Biochemist: The target is a VapC family toxin from Alphaproteobacteria, with this sequence: MKFVLADTSVWIDHFRASSPEFDAELRRKNVLMHEFVKGELSLGNLARRRLALAMLDRLDGISTARNSEVLELVEENKLFGRGIGWVDVHLLASLRLRADVRLWTRDKRLYRAAEDLGFGVSGLH

The starting binder is a nanobody: EVQLVESGGGLVQAGGSLRLSCVASGITPSRLLQAWYRQPPGNERDWVATIGKNFPFKADSVKGRFTVSRDNAKNTLYLQMNSLEPEDTATYYCWDVDNRIWGQGTLVTVSS

Here is the predicted structure of the unmutated complex.
Amino acid sequence: MKFVLADTSVWIDHFRASSPEFDAELRRKNVLMHEFVKGELSLGNLARRRLALAMLDRLDGISTARNSEVLELVEENKLFGRGIGWVDVHLLASLRLRADVRLWTRDKRLYRAAEDLGFGVSGLH
Amino acid sequence: EVQLVESGGGLVQAGGSLRLSCVASGITPSRLLQAWYRQPPGNERDWVATIGKNFPFKADSVKGRFTVSRDNAKNTLYLQMNSLEPEDTATYYCWDVDNRIWGQGTLVTVSS
């Protein structure tokens, strides 16, 4: 899978101490930004805030699923009660709309949910 | 068995228009959630557009030029391509979201 969708946890870790693997995907322009992840990051205490937000704005976006599609995904795949949040299920819904994007996450519960849905995943270490 | 068959490809001059069709069989109409991808010669498949249950999404590279639509009565996905450019030359594939199945592709060639 060519493209990567990173969750908020991966971005927070990147801002604290970048990794060679994630930096390589950024340089290749393979990292897609979800508007809700950008929203969560914008609520954080960002060092060099203006520069960080400008960098996030230059990333290619992934489409945001409609809330009704997300709720259908949750019910059809029993994603409720698994300790994953609304932004997390929105990421899964956006992944479902694409054949060429994998999830990058540090959250074991989100990682497992993505695997159960048959999505490509990375980022657990 | 789920099958997807693309048609409507061909040779067209730059600035021209073309409409592609993807006919689905073995899928219930209420579950038609499908996308268009394209594979330029010697390259990977690139996302073009996805139609959600009630709304379309399009790649930035084709925004404003391509329109995706669906006729649920005919189990058919459409891609209307306008203002075609030589870089739009590719084999175009439809992809079914739920079944994760590809069609066989239809070739579009845009001459300068």
């Amino acid at each position: 899978m060519k493209f990567v969708l990173a969750d908020t946890s991966v971005w927070i870790d990147h801002f604290r101490a970048s990794s060679p693997e994630f930096d390589a995907e950024l340089r290749r322009k393979n990292v897609l930004m979800h508007e809700f992840v950008k929203g969560e990051l914008s609520l954080g205490n960002l060092a060099r805030r203006r520069l960080a937000l400008a960098m996030l704005d230059r990333l290619d976006g992934i489409s945001t699923a409609r809330n009704s599609e997300v709720l259908e995904l949750v019910e059809e795949n029993k994603l409720f009660g698994r300790g994953i949040g609304w932004v997390d299920v929105h990421l899964l819904a956006s992944l479902r709309l694409r054949a060429d994007v994998r999830l990058w996450t540090r959250d074991k519960r989100l990682y497992r949910a993505a695997e159960d849905l048959g999505f490509g995943v990375s980022g657990l270490h | 068995e789920v099958q997807l068959v693309e048609s409507g490809g061909g040779l067209v001059q730059a600035g021209g228009s073309l409409r592609l069709s993807c006919v689905a069989s073995g899928i219930t109409p209420s579950r038609l959630l499908q996308a268009w991808y394209r594979q330029p010669p010697g390259n990977e498949r690139d996302w073009v557009a996805t139609i959600g249950k009630n709304f379309p999404f399009k790649a930035d590279s084709v925004k404003g030029r391509f329109t995706v639509s669906r006729d649920n009565a005919k189990n058919t996905l459409y891609l209307q391509m306008n203002s075609l450019e030589p870089e739009d030359t590719a084999t175009y594939y439809c992809w079914d979201v739920d079944n994760r199945i590809w069609g066989q592709g239809t070739l579009v060639t845009v001459s300068s």

Where do they meet?

Structural biologist: The target offers Ser68, Glu69, Glu72, Arg96, Leu97 and Leu117 on helices, and Lys2, Ser63 to Arg66, Arg98 to Asp100, Gly118 and Phe119 on loops. Both chains are numbered sequentially, without antibody conventions. Every structure and effect on binding here is computed, not measured. Each mutant is built on and compared with the incumbent, the best design so far.

Biochemist: Evaluate isoleucine in place of the binder's Phe55, a CDR2 residue that lies against target Arg66. Better, worse or equivalent?

Structural biologist: Predicted equivalent, so the incumbent stays. Isoleucine still rests on Arg66, although binder Thr50 and Phe57 lose contact with target Leu97. The aromatic ring seems dispensable here.

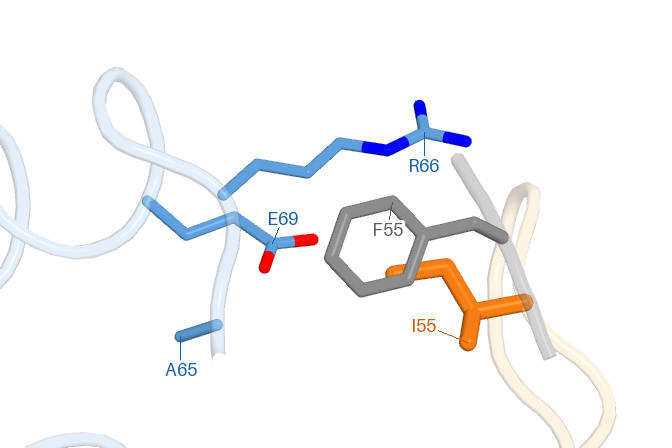
Isoleucine in place of Phe55 near target Ala65, Arg66 and Glu69, with the old side chain gray, the new one orange and target residues blue. Only one of the repeated predictions is pictured each time, with dashes for its possible hydrogen bonds; the description keeps to bonds found in a majority of the models.

Biochemist: Trp95, in the binder's CDR3, packs against target Arg98 and Ala99. Would glutamate in its place change predicted binding?

Structural biologist: Yes, it is predicted to be far weaker, and the model finds no reliable binding arrangement. A small, charged side chain probably cannot replace the tryptophan's broad nonpolar surface.

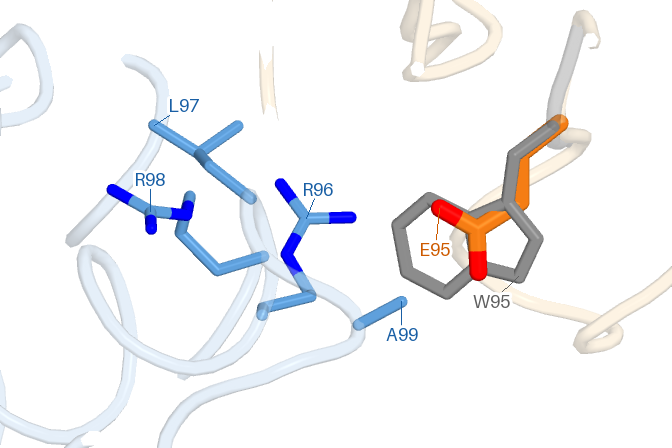
Glutamate in place of Trp95, laid onto the earlier pose, with target Arg96 to Ala99.

Biochemist: Is valine in place of binder Phe55, the neighbor of target Arg66, tolerated without loss of predicted affinity?

Structural biologist: Yes, predicted affinity is about unchanged, and the incumbent stays. Valine only grazes Arg66. Binder Thr50 loses target Leu97, and binder Lys53 loses its salt bridge to target Glu72. Side-chain packing at 55 apparently contributes little.

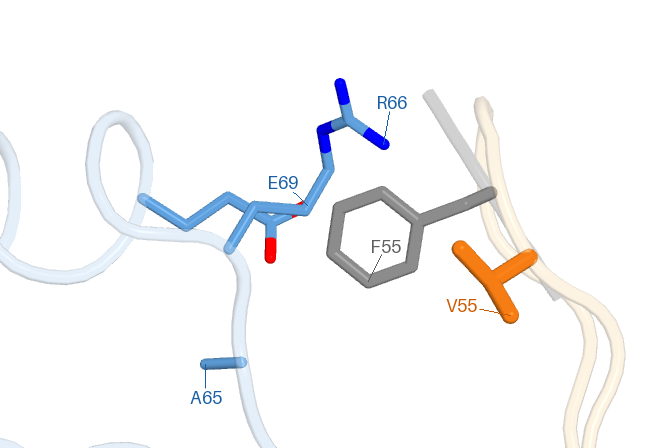
Valine in place of Phe55, with target Ala65, Arg66 and Glu69.

Biochemist: Take valine in place of Thr50, leucine in place of Lys53 and phenylalanine in place of Trp95. Thr50 packs on target Leu97 and hydrogen-bonds to its backbone, Lys53 bonds to target Glu69 and Glu72, and Trp95 covers target Arg98 and Ala99. Is this predicted to be the better binder?

Structural biologist: No, predicted far worse, with no dependable placement on the target. It gives up a hydroxyl, a charge and some ring surface together, so the blame cannot be assigned.

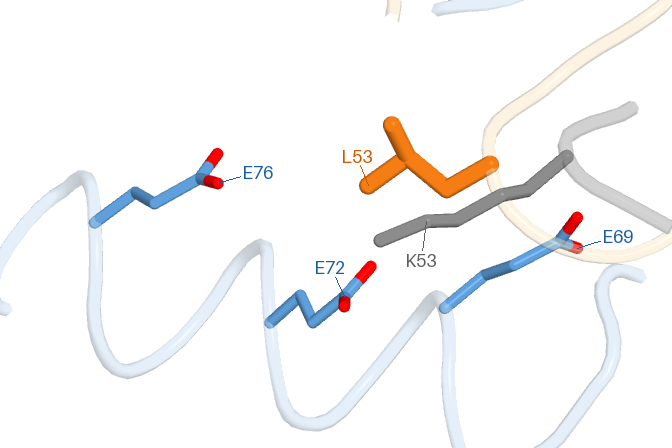
Leucine in place of Lys53, with target Glu69, Glu72 and Glu76.

Biochemist: Evaluate lysine in place of the binder's Arg100, in CDR3, which just brushes target Phe119.

Structural biologist: A better binder by prediction, and the new incumbent. Lysine keeps the charge and lightly touches target Leu117 and Gly118. Such faint contacts do not explain the gain.

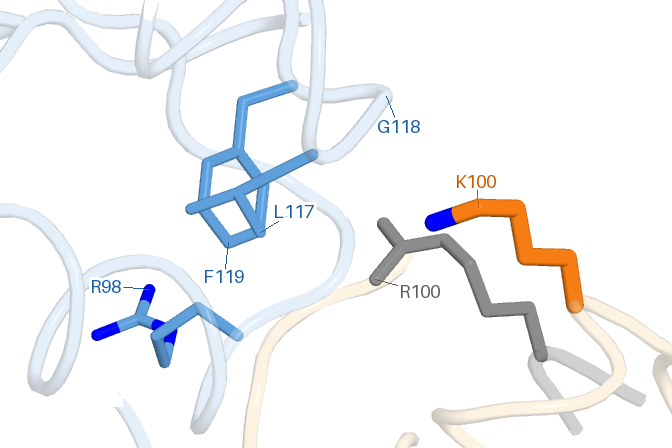
Lysine in place of Arg100, with target Arg98, Leu117, Gly118 and Phe119.

Biochemist: In CDR1, binder Leu33 leans on target Arg96. Would tyrosine in its place make a difference?

Structural biologist: Yes, it is predicted to bind far more strongly and becomes the incumbent. Tyrosine hydrogen-bonds to Arg96 and packs against both Arg96 and Leu97 of the target. Binder Val97 and Asp98 let go of Arg96, which costs a salt bridge. A large ring with a polar tip likely suits this half-greasy, half-charged patch.

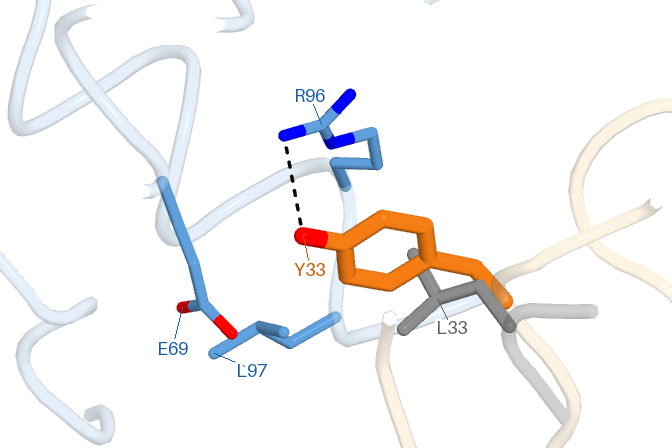
Tyrosine in place of Leu33, with target Glu69, Arg96 and Leu97.

Biochemist: Consider aspartate in place of Tyr33, arginine in place of Asn54 and valine in place of Phe57. Tyr33 holds target Arg96 and Leu97. In CDR2, Asn54 has no stable partner, and Phe57 spans target Ser63, Ala65, Glu69 and Leu97. Is the set tolerated?

Structural biologist: No, predicted affinity is lost. Asp33 forms a salt bridge with target Arg96, Arg54 lies against the like-charged target Arg66, and Val57 reaches only Ser63. Binder Arg31 pairs with target Glu76 but also nears Arg96, and binder Trp95 gains contact with target Arg98. Lost ring packing and repulsion are both plausible causes.

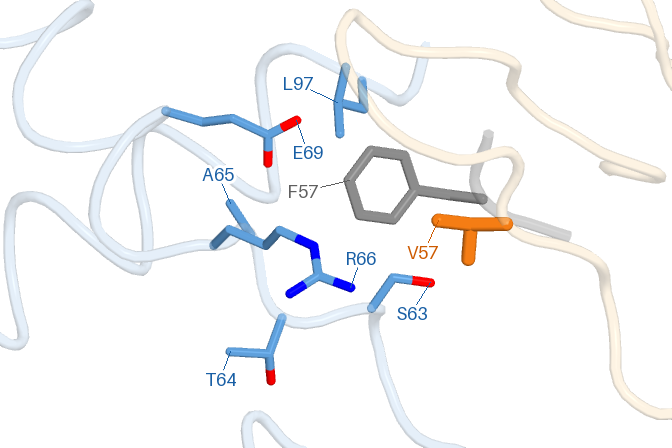
Valine in place of Phe57, with target Ser63 to Arg66, Glu69 and Leu97.

Biochemist: What about leucine alone in place of binder Phe57, over that same patch? Is it predicted to be better?

Structural biologist: No, predicted far worse. Leucine keeps target Ser63 and Leu97 but misses Ala65 and Glu69. Binder Tyr33 loses its hydrogen bond to target Arg96, though Trp95 picks up target Arg98. Being hydrophobic seems insufficient at 57 without the ring's breadth.

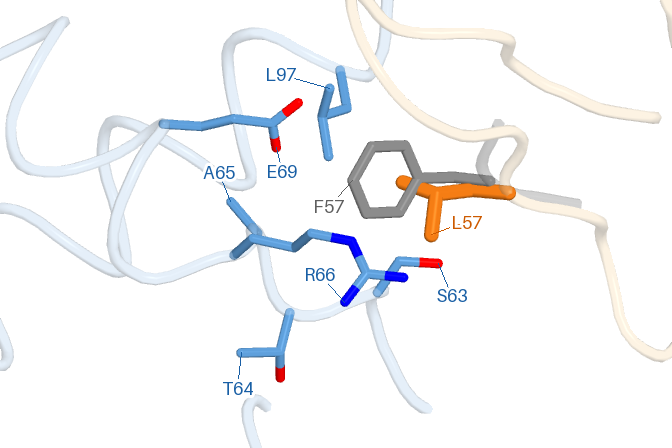
Leucine in place of Phe57, with target Ser63 to Arg66, Glu69 and Leu97.

Biochemist: Evaluate threonine in place of binder Tyr33, the partner of target Arg96 and Leu97.

Structural biologist: A worse binder, as modelled. Threonine still hydrogen-bonds to Arg96, and binder Val97 and Asp98 return to that arginine, but position 33 no longer packs on either target residue. The hydrogen bond alone apparently falls short.

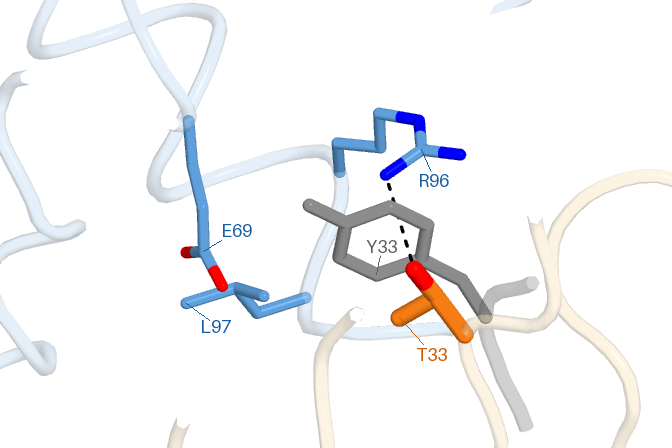
Threonine in place of Tyr33, with target Glu69, Arg96 and Leu97.

Biochemist: Would tyrosine in place of binder Lys100, which skims target Leu117 and Gly118, alter binding?

Structural biologist: Yes, it is expected to bind more weakly, even though tyrosine gains a hydrogen bond to the Leu117 backbone. The lost positive charge may matter, but the contacts give no clear explanation.

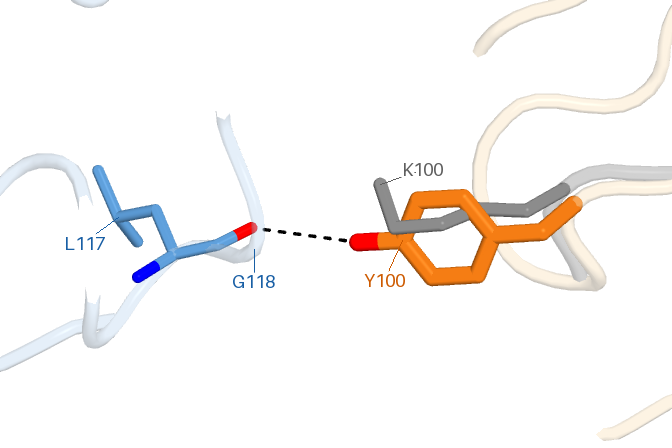
Tyrosine in place of Lys100, with target Leu117 and Gly118.

Biochemist: Binder Thr50 sits against target Leu97 and bonds to its backbone. Is tyrosine in its place tolerated?

Structural biologist: No, predicted affinity falls sharply, and no convincing complex emerges. Both residues carry a hydroxyl, but tyrosine's sits beyond a ring that probably has no room here.

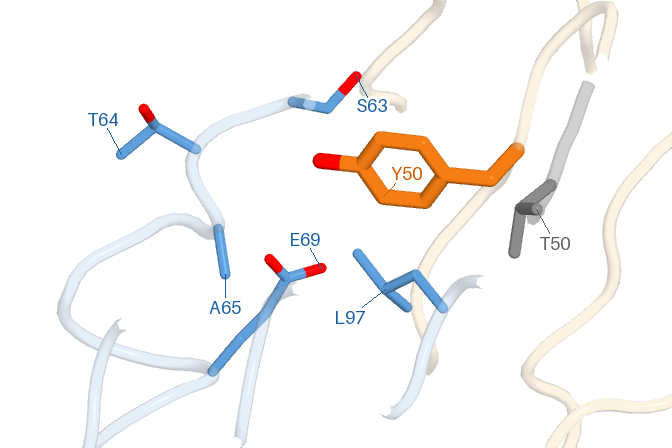
Tyrosine in place of Thr50, with target Ser63 to Ala65, Glu69 and Leu97.

Biochemist: Is histidine in place of binder Tyr33, against target Arg96 and Leu97, predicted to be the better binder?

Structural biologist: No, predicted far worse. Histidine packs on Arg96 but neither hydrogen-bonds to it nor reaches Leu97. This suggests that not just any ring will do, and that tyrosine's length and hydroxyl both count.

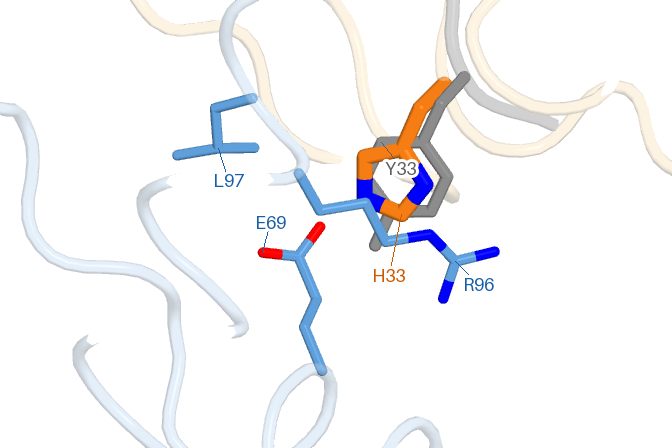
Histidine in place of Tyr33, with target Glu69, Arg96 and Leu97.

Biochemist: Evaluate alanine in place of binder Phe55, which rests on target Arg66.

Structural biologist: Predicted better, and it takes over as incumbent. The backbone of Ala55 hydrogen-bonds to Arg66. Binder Asn54 and Phe57 now pack on that arginine too, and Asn54 bonds to target Glu69. Removing bulk probably lets CDR2 settle closer, which isoleucine and valine may be too large to allow.

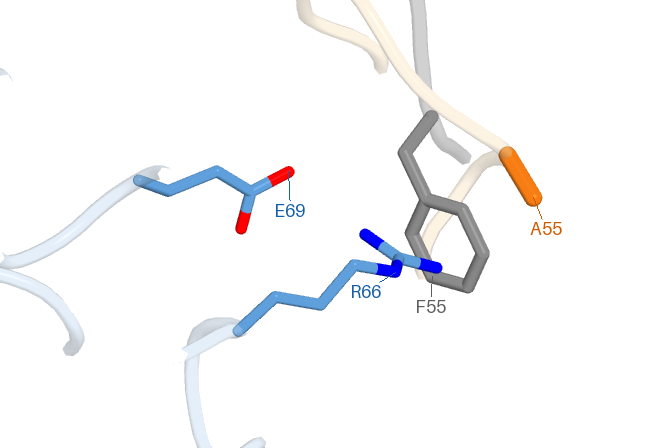
Alanine in place of Phe55, with target Arg66 and Glu69.

Biochemist: Would tyrosine in place of binder Ala55, with its backbone bond to target Arg66, bind any differently?

Structural biologist: Yes, more weakly in the prediction. Side-chain packing on Arg66 replaces the backbone bond, and the contacts just gained by binder Asn54 and Phe57 vanish. That fits the idea that bulk holds the loop away.

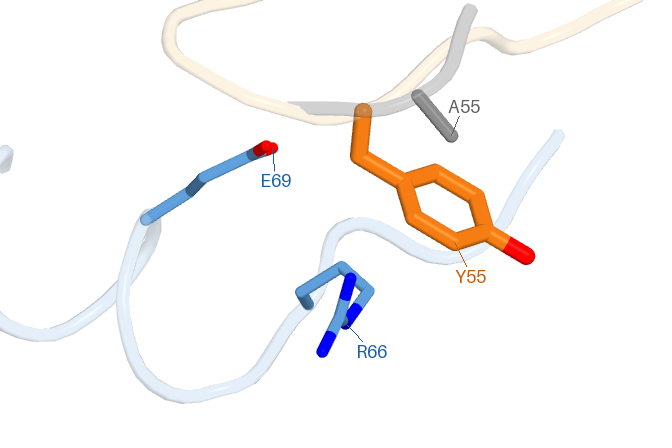
Tyrosine in place of Ala55, with target Arg66 and Glu69.

Biochemist: Binder Phe57 now covers target Ser63, Ala65, Arg66, Glu69 and Leu97. Is asparagine in its place tolerated?

Structural biologist: No, the predicted loss of affinity is large. Asparagine touches only Ser63, and new packing of binder Lys53 on target Glu72 does not compensate. A short polar group likely leaves too much of the patch uncovered.

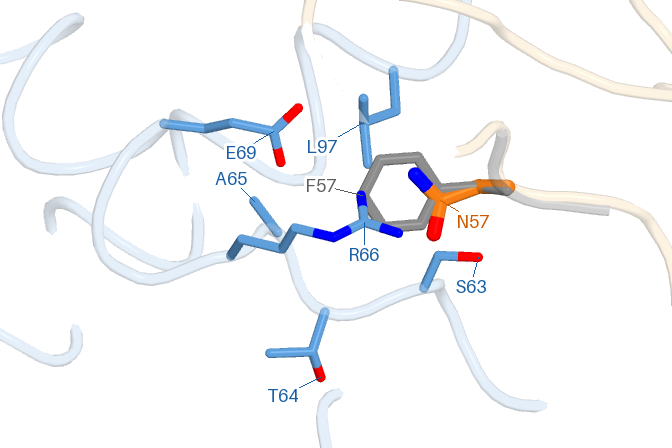
Asparagine in place of Phe57, with target Ser63 to Arg66, Glu69 and Leu97.

Biochemist: Take arginine in place of Asn54, tyrosine in place of Phe57 and arginine in place of Lys100. Asn54 contacts target Arg66 and Glu69, Phe57 covers the patch just described, and Lys100 grazes target Leu117 and Gly118. Is this mutant predicted to be better?

Structural biologist: Yes, predicted better, and all three substitutions pass into the incumbent. Tyr57 keeps the ring's packing and adds hydrogen bonds to target Glu69 and Arg66, including the arginine's backbone. Arg54 bonds to target Ser68, packs on Glu69 and forms a salt bridge with Glu72. Arg100 bonds to the backbones of target Leu117 and Gly118, and binder Tyr33 gains a bond to Glu69. The richer polar network probably helps, but no single substitution can claim the credit.

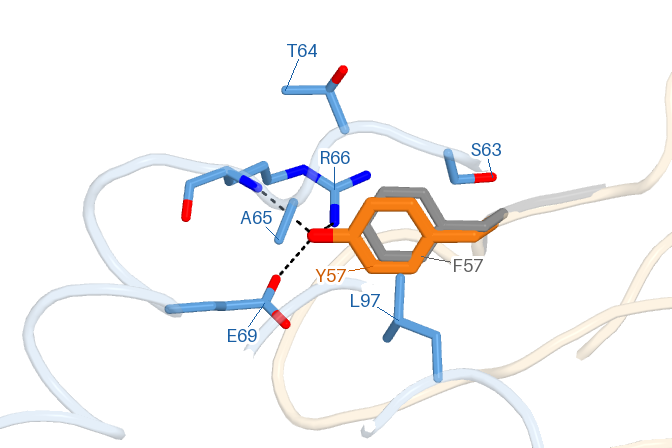
Tyrosine in place of Phe57, with target Ser63 to Arg66, Glu69 and Leu97.

Biochemist: Evaluate methionine in place of binder Tyr57, which fills that patch and bonds to target Arg66 and Glu69.

Structural biologist: A far worse binder by prediction. Methionine scarcely reaches target Ser63, and the nanobody shifts. Binder Tyr33 loses target Arg96, and binder Tyr37 loses its bond to target Asp100. New contacts, including a salt bridge from binder Asp46 to target Lys2, do not make up for it. The ring may help position the whole binder.

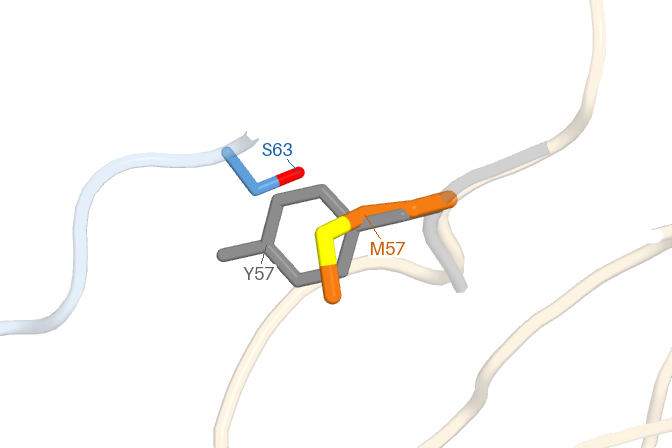
Methionine in place of Tyr57 near target Ser63, with the old binder laid onto the new pose.

Biochemist: Would glutamine in place of binder Tyr57, facing the same target residues, change things?

Structural biologist: Yes, computed binding is far weaker. Glutamine makes only a hydrogen bond to target Ser63. Binder Tyr33, Tyr37 and Thr50 each lose a hydrogen bond, while binder Asp46 and Asp98 pair with target Lys2 and Arg96. Polar groups apparently cannot stand in for the flat ring.

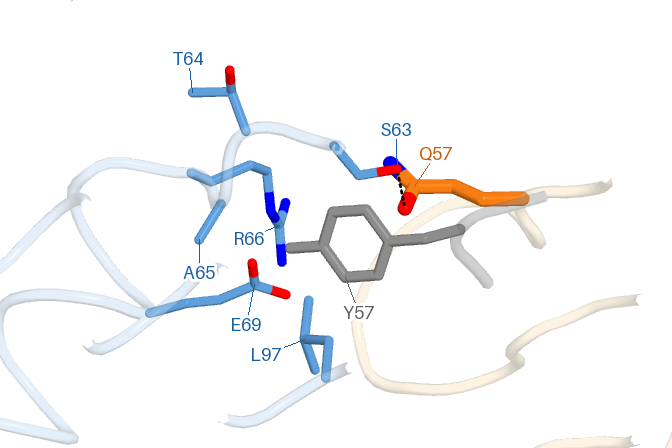
Glutamine in place of Tyr57, with target Ser63 to Arg66, Glu69 and Leu97.

Biochemist: Consider asparagine in place of Thr50, isoleucine in place of Pro56 and arginine in place of Tyr57. Thr50 holds target Leu97, Pro56 brushes target Arg66, and Tyr57 stretches from target Ser63 to Leu97 with bonds to Arg66 and Glu69. Is the combination tolerated?

Structural biologist: No, predicted affinity drops steeply. Asn50 keeps the backbone bond to Leu97 without the packing, and Ile56 has no lasting contact. Arg57 touches Ser63 and Leu97 and pairs with Glu69, but sits near the positive Arg66. Binder Tyr33 loses both hydrogen bonds. Losing the ring is a likely contributor, though the three effects cannot be separated.

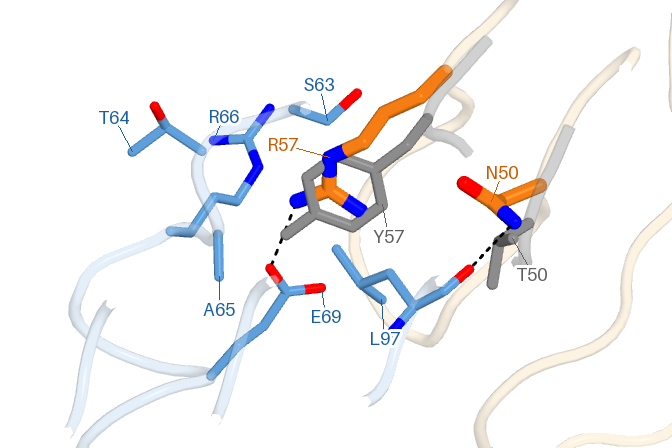
Arginine in place of Tyr57 and asparagine in place of Thr50, with target Ser63 to Arg66, Glu69 and Leu97.

Biochemist: Which design comes out best overall?

Structural biologist: The one carrying Tyr33, Arg54, Ala55 and Tyr57, with position 100 back at its original arginine. It is predicted to bind far better than the start, through a confidently modelled interface. Its sequence is: EVQLVESGGGLVQAGGSLRLSCVASGITPSRLYQAWYRQPPGNERDWVATIGKRAPYKADSVKGRFTVSRDNAKNTLYLQMNSLEPEDTATYYCWDVDNRIWGQGTLVTVSS

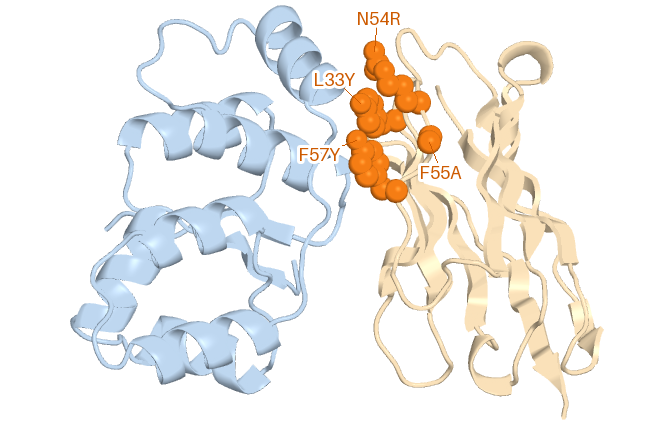
The final complex, target pale blue and binder pale orange, with side chains that differ from the start as orange spheres.

Biochemist: So what does this target want from a binder?

Structural biologist: The predictions favor two aromatic anchors on either side of target Leu97: tyrosine at binder position 33, engaging target Arg96, and tyrosine or phenylalanine at 57, covering target Ser63, Ala65, Arg66 and Glu69. They favor a small residue at 55, so the backbone can reach target Arg66, and keeping Thr50 against target Leu97. Binder Trp95 lies on target Ala99, alongside framework Tyr37 and Trp102, which stay unchanged throughout. Arginine at 54 suits target Glu69 and Glu72 in the final loop, though it is never assessed alone, and lysine or arginine serves at 100.

The predictions argue against nonaromatic residues at 57, smaller replacements for Tyr33, large rings at 50 or 55, tyrosine at 100 and glutamate at 95. Here, a new salt bridge or hydrogen bond does not appear to repay the loss of either anchoring ring.